Student: The target is a SPOC domain-containing protein from Spirurina.

Target sequence: MHRVSGNTEMVKHSLIQFETMSGGLPVIRINQRMRMETNQLETVRSKMNDERSYVALVCLACGKDKDDIRHQSEVLKERFVDYLISKVAAGICNLGNERHPVPDSIVHVFPPCSFASEFLRLNASDLLDTIQQQAINYLFIVITATN

Starting minibinder: RRRFLAFPARIEFRSPDSPGYSSALFYFYFVGSFPASVLRDLRDAARRGGAEDFLRALAAARRFRFR

The predicted pose of the binder on its target:
């Protein structure tokens, strides 16, 4: 068993480690877009060469049962994936420290695209295989340091 | 059995091009493994400081290269 095998369990909805948070749920507020052009993507990719400079996440629909999950997956597709694809863009949310004039980190919200699938192929191939076989709607999240 | 690190969070956006306001709850799954110290910091922030402190810890959570 290795970390790649664990990606199959990441797709399982019932494997949850953070069930409750004090003060409500985190909110990622997208207020900008980044065009998915070669130069912009290479800037993000260059920060991903340094493992200390990024965090990668996969965003999936959640729900109380299979029917609810299917409905929430349609919401994910219609309200987020289709929009970003139509703009050929990733969403941007800046995470900042109030003591600094520039944000500490940038959250990139990618729709399914070759940039995302190339990363998942190398780093989570079992997860990507499941996503593609079951036509699962998803977002690929990369948080990079601004430095 | 290993458990995977995942958390619920909302994504919200208001685009000049979008009619109205989009907000929905999703599950976010970490791709790859993180040191236990990073995972502990995230868990502590979620329990102690709630959503705002969790986001700050998440922004600081990065993969580590071990020597």
């Amino acid at each position: 068993m290795h970390r790649v095998s664990g990606n199959t369990e990441m797709v399982k909805h019932s494997l949850i480690q953070f069930e409750t948070m004090s003060g409500g749920l985190p909110v990622i507020r997208i207020n900008q877009r980044m065009r998915m052009e070669t130069n912009q993507l290479e800037t993000v990719r260059s920060k991903m060469n340094d493992e200390r400079s990024y965090v990668a996440l996969v965003c999936l629909a959640c729900g109380k049962d299979k029917d609810d999950i299917r409905h929430q997956s349609e919401v994910l597709k219609e309200r987020f994936v289709d929009y970003l694809i139509s703009k050929v863009a990733a969403g941007i949310c800046n995470l900042g420290n109030e003591r600094h004039p520039v944000p500490d980190s940038i959250v990139h919200v990618f729709p399914p695209c070759s940039f995302a699938s190339e990363f998942l192929r190398l780093n989570a191939s079992d997860l990507l295989d499941t996503i593609q076989q079951q036509a699962i709607n998803y977002l690929f999240i990369v948080i990079t340091a601004t430095n | 059995r290993r458990r995977f690190l995942a958390f619920p969070a909302r994504i919200e956006f208001r685009s000049p091009d979008s009619p109205g306001y989009s907000s929905a709850l999703f599950y976010f799954y970490f791709v790859g493994s993180f040191p236990a110290s990073v995972l502990r910091d995230l868990r502590d922030a979620a329990r102690r400081g709630g959503a705002e402190d969790f986001l700050r810890a998440l922004a600081a959570a990065r993969r580590f290269r071990f020597r």

Tutor: Every structure and outcome here is a computed prediction, not a measurement.

Student: What do Y29L and L55T do to the starting binder?

Tutor: They are expected to hurt. Binder L29 keeps the backbone hydrogen bond to target V58 and the contact with L60, but lacks the tyrosine's reach to M10. Binder T55 gives up target P26, and the pose shifts. Both side chains shrink, so lost packing is a plausible cause.

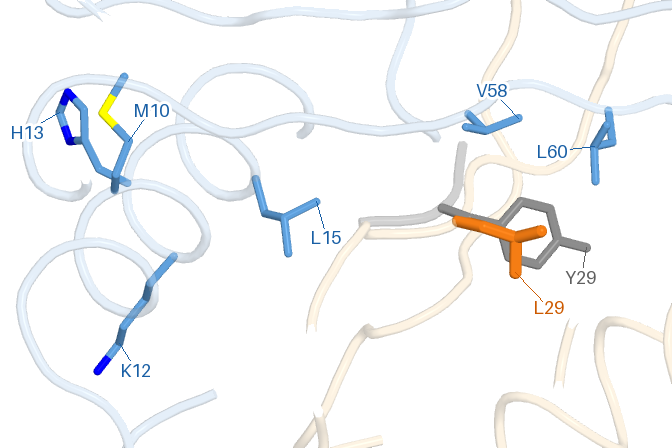
Y29L near target M10, V58 and L60, with the old side chain gray, the new one orange and target residues blue. Here and below, any dashes link polar atoms that lie close in one sampled model; some don't hold up in repeat predictions, and the text doesn't count them.

Student: How about R2I with R10S?

Tutor: That is a large predicted loss, with no reliable placement of the binder. Its R2 has no steady contact, while its R10 lies against target V27 and forms backbone hydrogen bonds with P26 and I28. Serine could make those bonds too, so the contacts don't fully explain this.

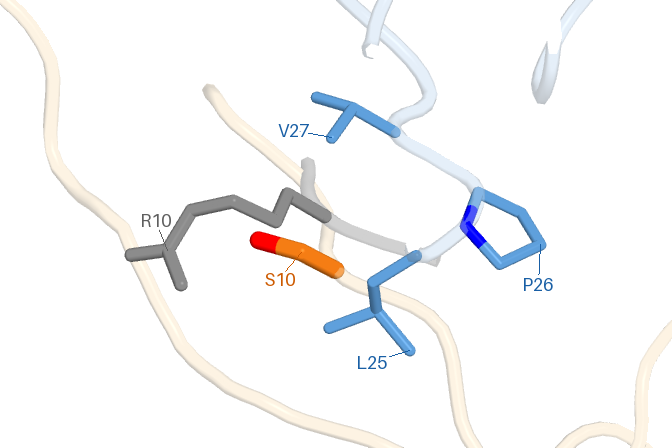
R10S beside target L25, P26 and V27.

Student: And F4V with A51W?

Tutor: These are predicted to weaken binding. Binder V4 loses the phenylalanine's contact with target M10. Binder W51 spreads over target P26, V27 and I28, where alanine touches L25 and P26, but binder Y29 and L55 lose packing. The added bulk may crowd out other contacts.

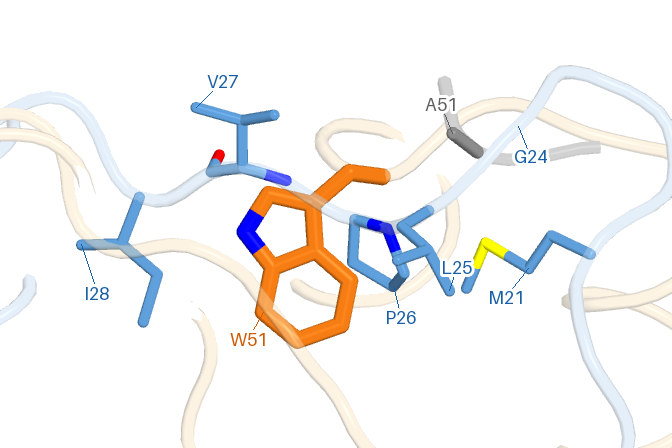
A51W near target L25, P26, V27 and I28.

Student: What comes of I11L and G32N?

Tutor: A predicted gain, making this the incumbent, our best design so far. Binder L11 keeps target I30 and F80 and adds I28, so leucine's shape may suit this hydrophobic patch. In a binder loop, N32 replaces a glycine with no steady contact, hydrogen bonding to the backbone of target Y54 and A56. Either substitution could be responsible.

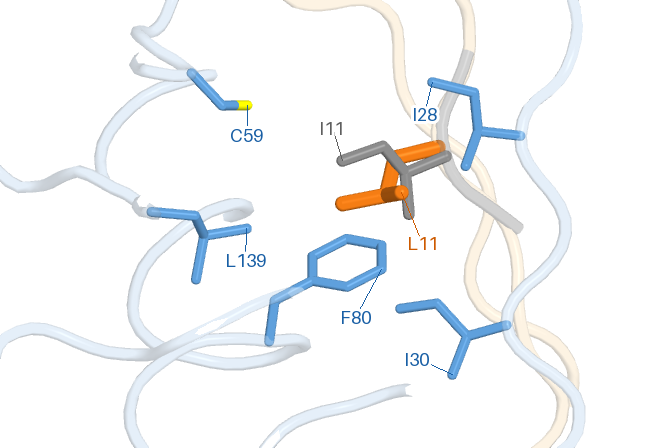
I11L among target I28, I30 and F80.

Student: With those carried forward, what about F7S and R43E?

Tutor: They are expected to hurt badly. Binder F7 rests on target F18 and L57, whereas serine only grazes L15 and P26. Binder R43 also touches target F18, but in the shifted pose E43 sits near D126. Lost hydrophobic cover and repulsion between acids could both contribute.

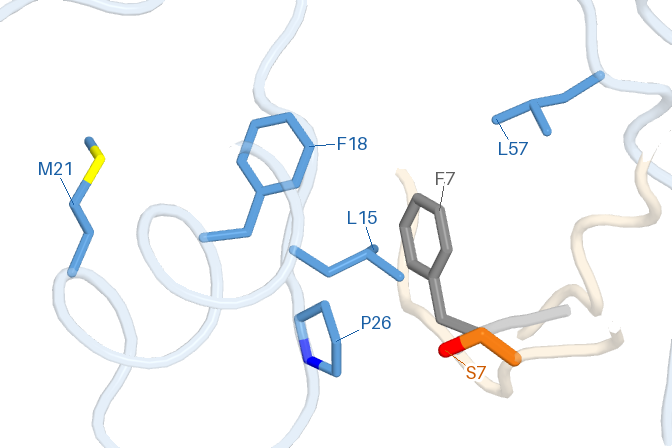
F7S near target L15, F18, P26 and L57.

Student: Suppose the step is F4L and V31T?

Tutor: The predicted loss is large, and no dependable pose emerges. In the incumbent, binder F4 touches target H13, A124 and L127, and binder V31 nestles among A56, L57, V58, L120 and A124. Threonine is about valine's size, but its hydroxyl may be costly to bury there. The smaller residue at binder position 4 may matter too.

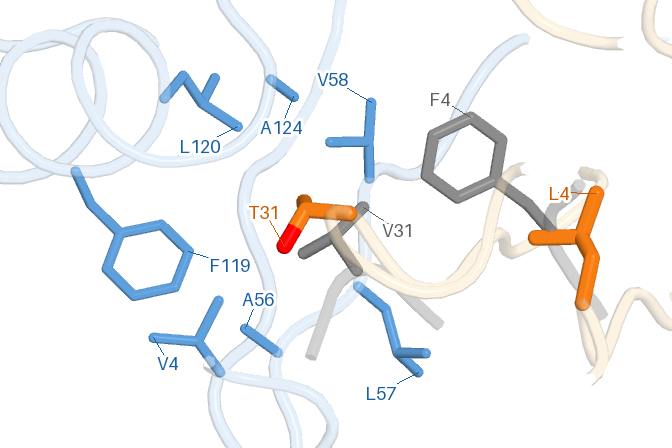
V31T, made with F4L, among target A56, L57, V58 and L120.

Student: What happens with L25R and N32F?

Tutor: Binding is predicted to weaken sharply. The pose shifts, and binder R25 trades packing against target L25 and C62 for a salt bridge to D68 and backbone hydrogen bonds. Binder F32 only brushes target A56 and N123, without the asparagine's hydrogen bonds. The new salt bridge apparently cannot offset what is lost.

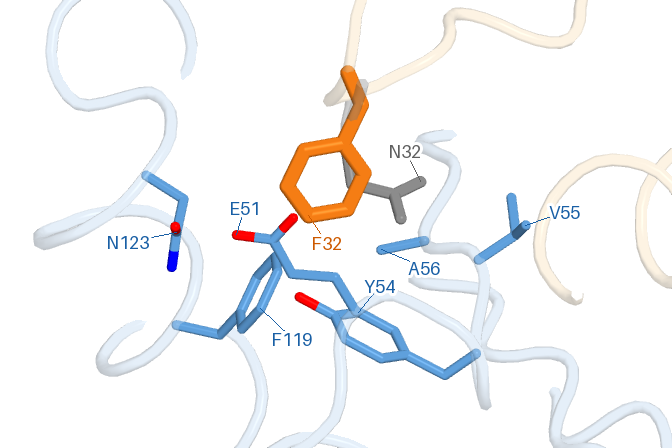
N32F near target Y54, A56 and N123.

Student: And R2M plus F54Y?

Tutor: This pair is expected to hurt. Binder M2 lacks the arginine's hydrogen bond to the backbone of target N123. Binder F54, on the second helix, covers target F18, M21 and P26, but Y54 lands on T130 and I136. With so much movement, the loss cannot be pinned on the added hydroxyl.

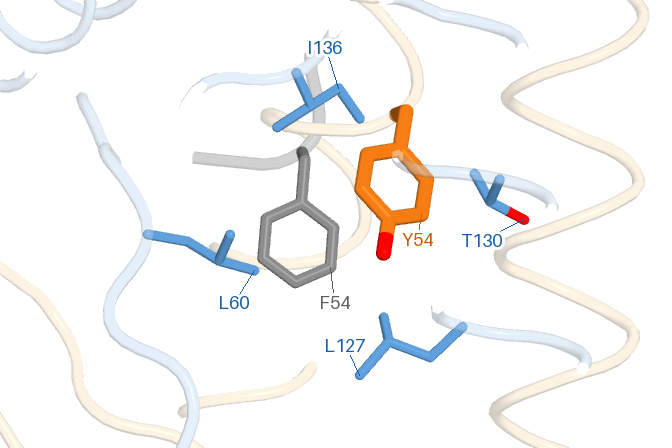
F54Y near target T130 and I136, with the old binder overlaid on the new pose.

Student: How do D17I and F26W fare?

Tutor: They give a predicted loss. Binder I17 touches target Y83 but cannot form the aspartate's salt bridges with R33 and K87. On the binder's second strand, W26 keeps target C59 and L76 and reaches A61, Q72 and V75, but leaves L60 and F80. The pose shifts, perhaps because the larger ring fits differently.

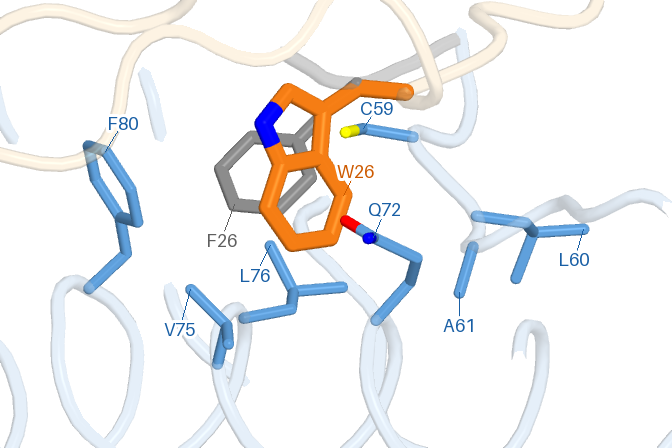
F26W near target C59, L60, L76 and F80.

Student: What about N32M and A51Y?

Tutor: They are predicted to weaken binding. Binder M32 touches target N7 and V55 but, like phenylalanine, has no amide to bond with the target backbone. Binder Y51 reaches target L15, T20 and P26 in a shifted pose. As with tryptophan, a large ring here finds contacts without improving the design.

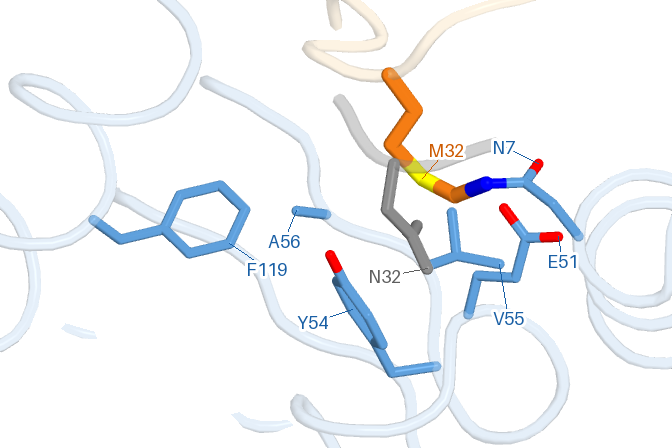
N32M near target N7, Y54, V55 and A56.

Student: Where do F28V and F54I lead?

Tutor: To a large predicted loss. Binder F28 reaches target I28, L57, C59 and I141, while valine retains only L57, probably leaving a hydrophobic hollow underfilled. Binder I54 also moves, to target T130, Q134 and I136, so the blame may be shared.

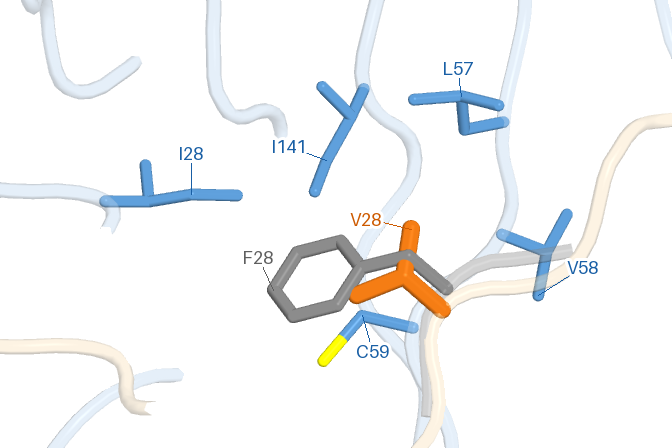
F28V among target I28, L57, C59 and I141.

Student: And Y27S with V31I?

Tutor: The prediction is essentially unchanged, so the incumbent stays. Although the pose shifts, binder S27 keeps the backbone bond to target L60 and contact with C62, losing V4. Binder I31 holds much the same hydrophobic patch as valine and adds target F119 and F140. Both substitutions may be tolerated, or their effects may cancel.

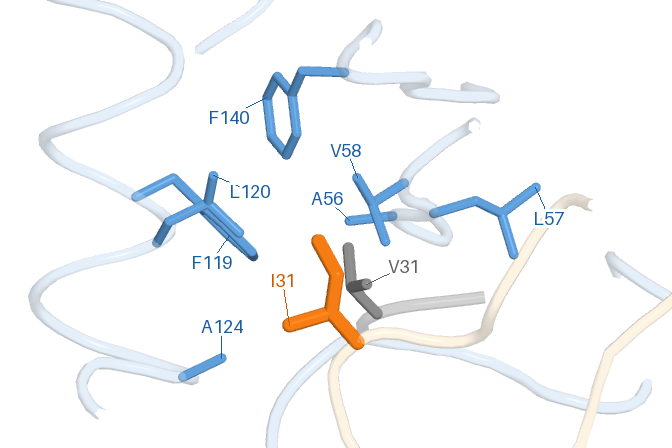
V31I among target A56, L57, F119, L120 and F140.

Student: What do L39W and A51P do?

Tutor: They are expected to help, and give a new incumbent. On the binder's first helix, L39 has no steady contact, but W39 reaches target D126 and L127. Binder P51 sits against target Q134 and I136, where alanine meets L25 and P26. The broad tryptophan and rigid proline may favor this new placement of the helices, though their contributions cannot be separated.

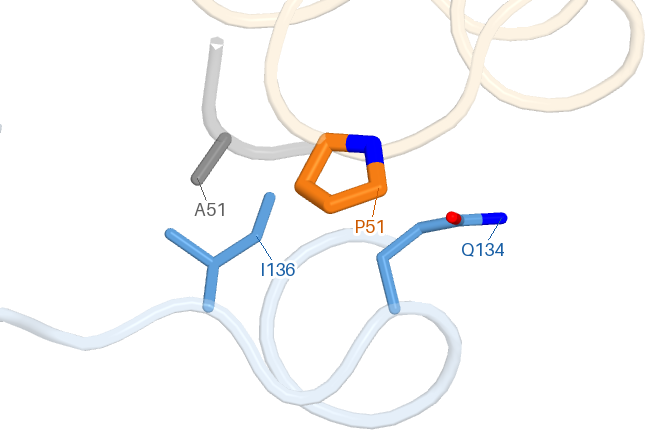
A51P beside target Q134 and I136, with the old binder overlaid on the new pose.

Student: Building on that, how about R43V and R67T?

Tutor: The predicted loss is large. Binder R43 now forms a salt bridge with target D126, whereas valine makes no steady contact, and the pose shifts. Binder position 67 has no steady contact either way, so the missing bridge is the likelier cause.

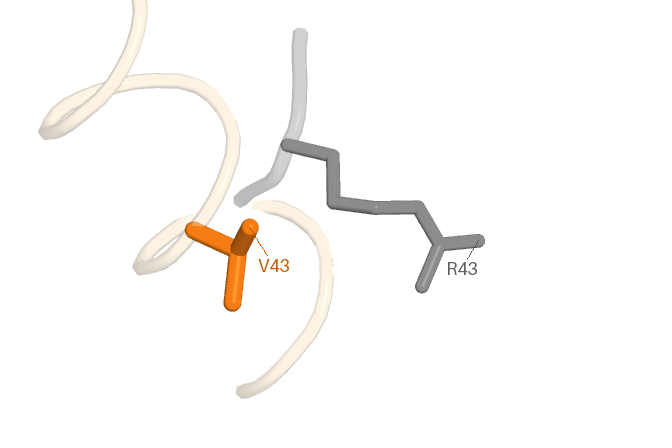
R43V with the old binder overlaid on the new pose and no target residue near enough to draw.

Student: And F13L with L25Y?

Tutor: Predicted binding stays about level, so neither is kept. Binder L13 retains target I30, F80 and Y83 and loses R79, suggesting that this patch needs no aromatic ring. Binder Y25 settles against target L25, which the leucine only skims, without clear benefit.

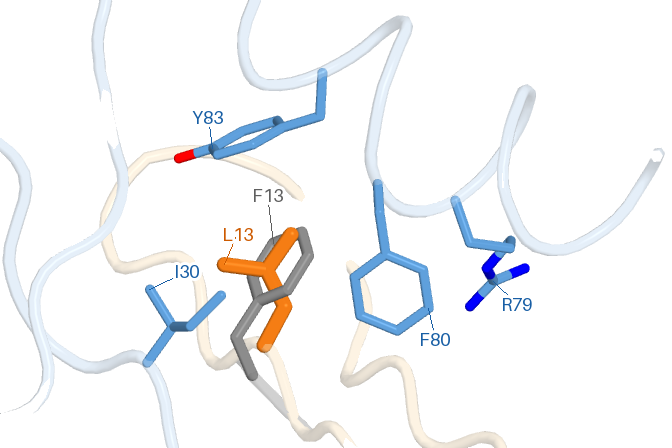
F13L near target I30, R79, F80 and Y83.

Student: What if F13L comes with L55Y?

Tutor: That is predicted to strengthen binding, and becomes the incumbent. Binder L13 makes the same contacts as in the previous step. Binder L55 touches target L60 and I69, while the larger Y55 spans A61, I69 and I136. The contrast between these steps points toward the tyrosine, although it never appears alone.

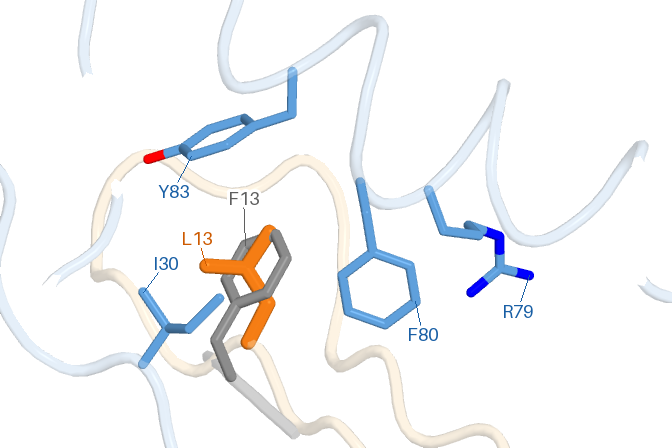
F13L, here paired with L55Y, beside target I30, F80 and Y83.

Student: Which design is best overall?

Tutor: That one, a large predicted gain over the start, with a confidently modelled interface. It carries I11L, F13L, G32N, L39W, A51P and L55Y.

Final sequence: RRRFLAFPARLELRSPDSPGYSSALFYFYFVNSFPASVWRDLRDAARRGGPEDFYRALAAARRFRFR

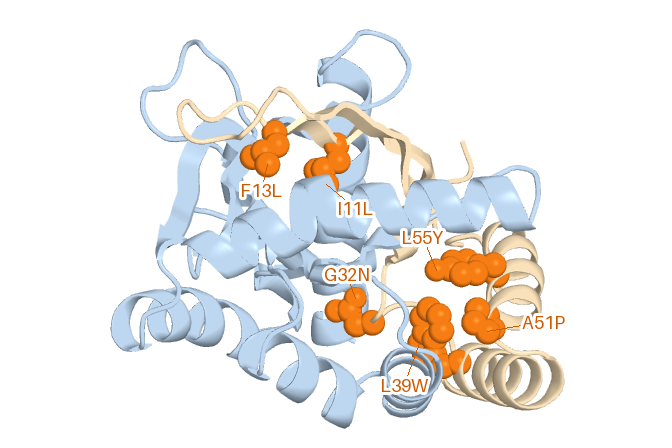
The final complex, with the target pale blue, the binder pale orange and side chains that differ from the start as orange spheres.

Student: So what does this target want from a binder?

Tutor: The predictions favor two strands that pair with its backbone: binder R10, E12 and R14 along target P26 to I30, and binder Y27, Y29 and V31 along target A56 to L60. Hydrophobic side chains fill in around them. Binder F7 covers target F18 and L57, leucines at binder 11 and 13 meet target I30 and F80, and binder F26 and F28 flank target C59. Valine or isoleucine suits binder position 31.

On the helices, they favor binder W39 against target L127, compact P51 by target Q134, and F54 and Y55 around target I136. Charges should be complementary, with binder R43 facing target D126 and binder D17 facing target R33. Binder N32 arrives with a predicted gain, but has no steady contact in the final pose.

Since the substitutions come in pairs, the warnings are inferences. The predictions argue against shrinking binder F7 or F28, putting a polar group at 31, placing large rings at 51 or bulky hydrophobic residues at 32, and removing the positive charge at 43.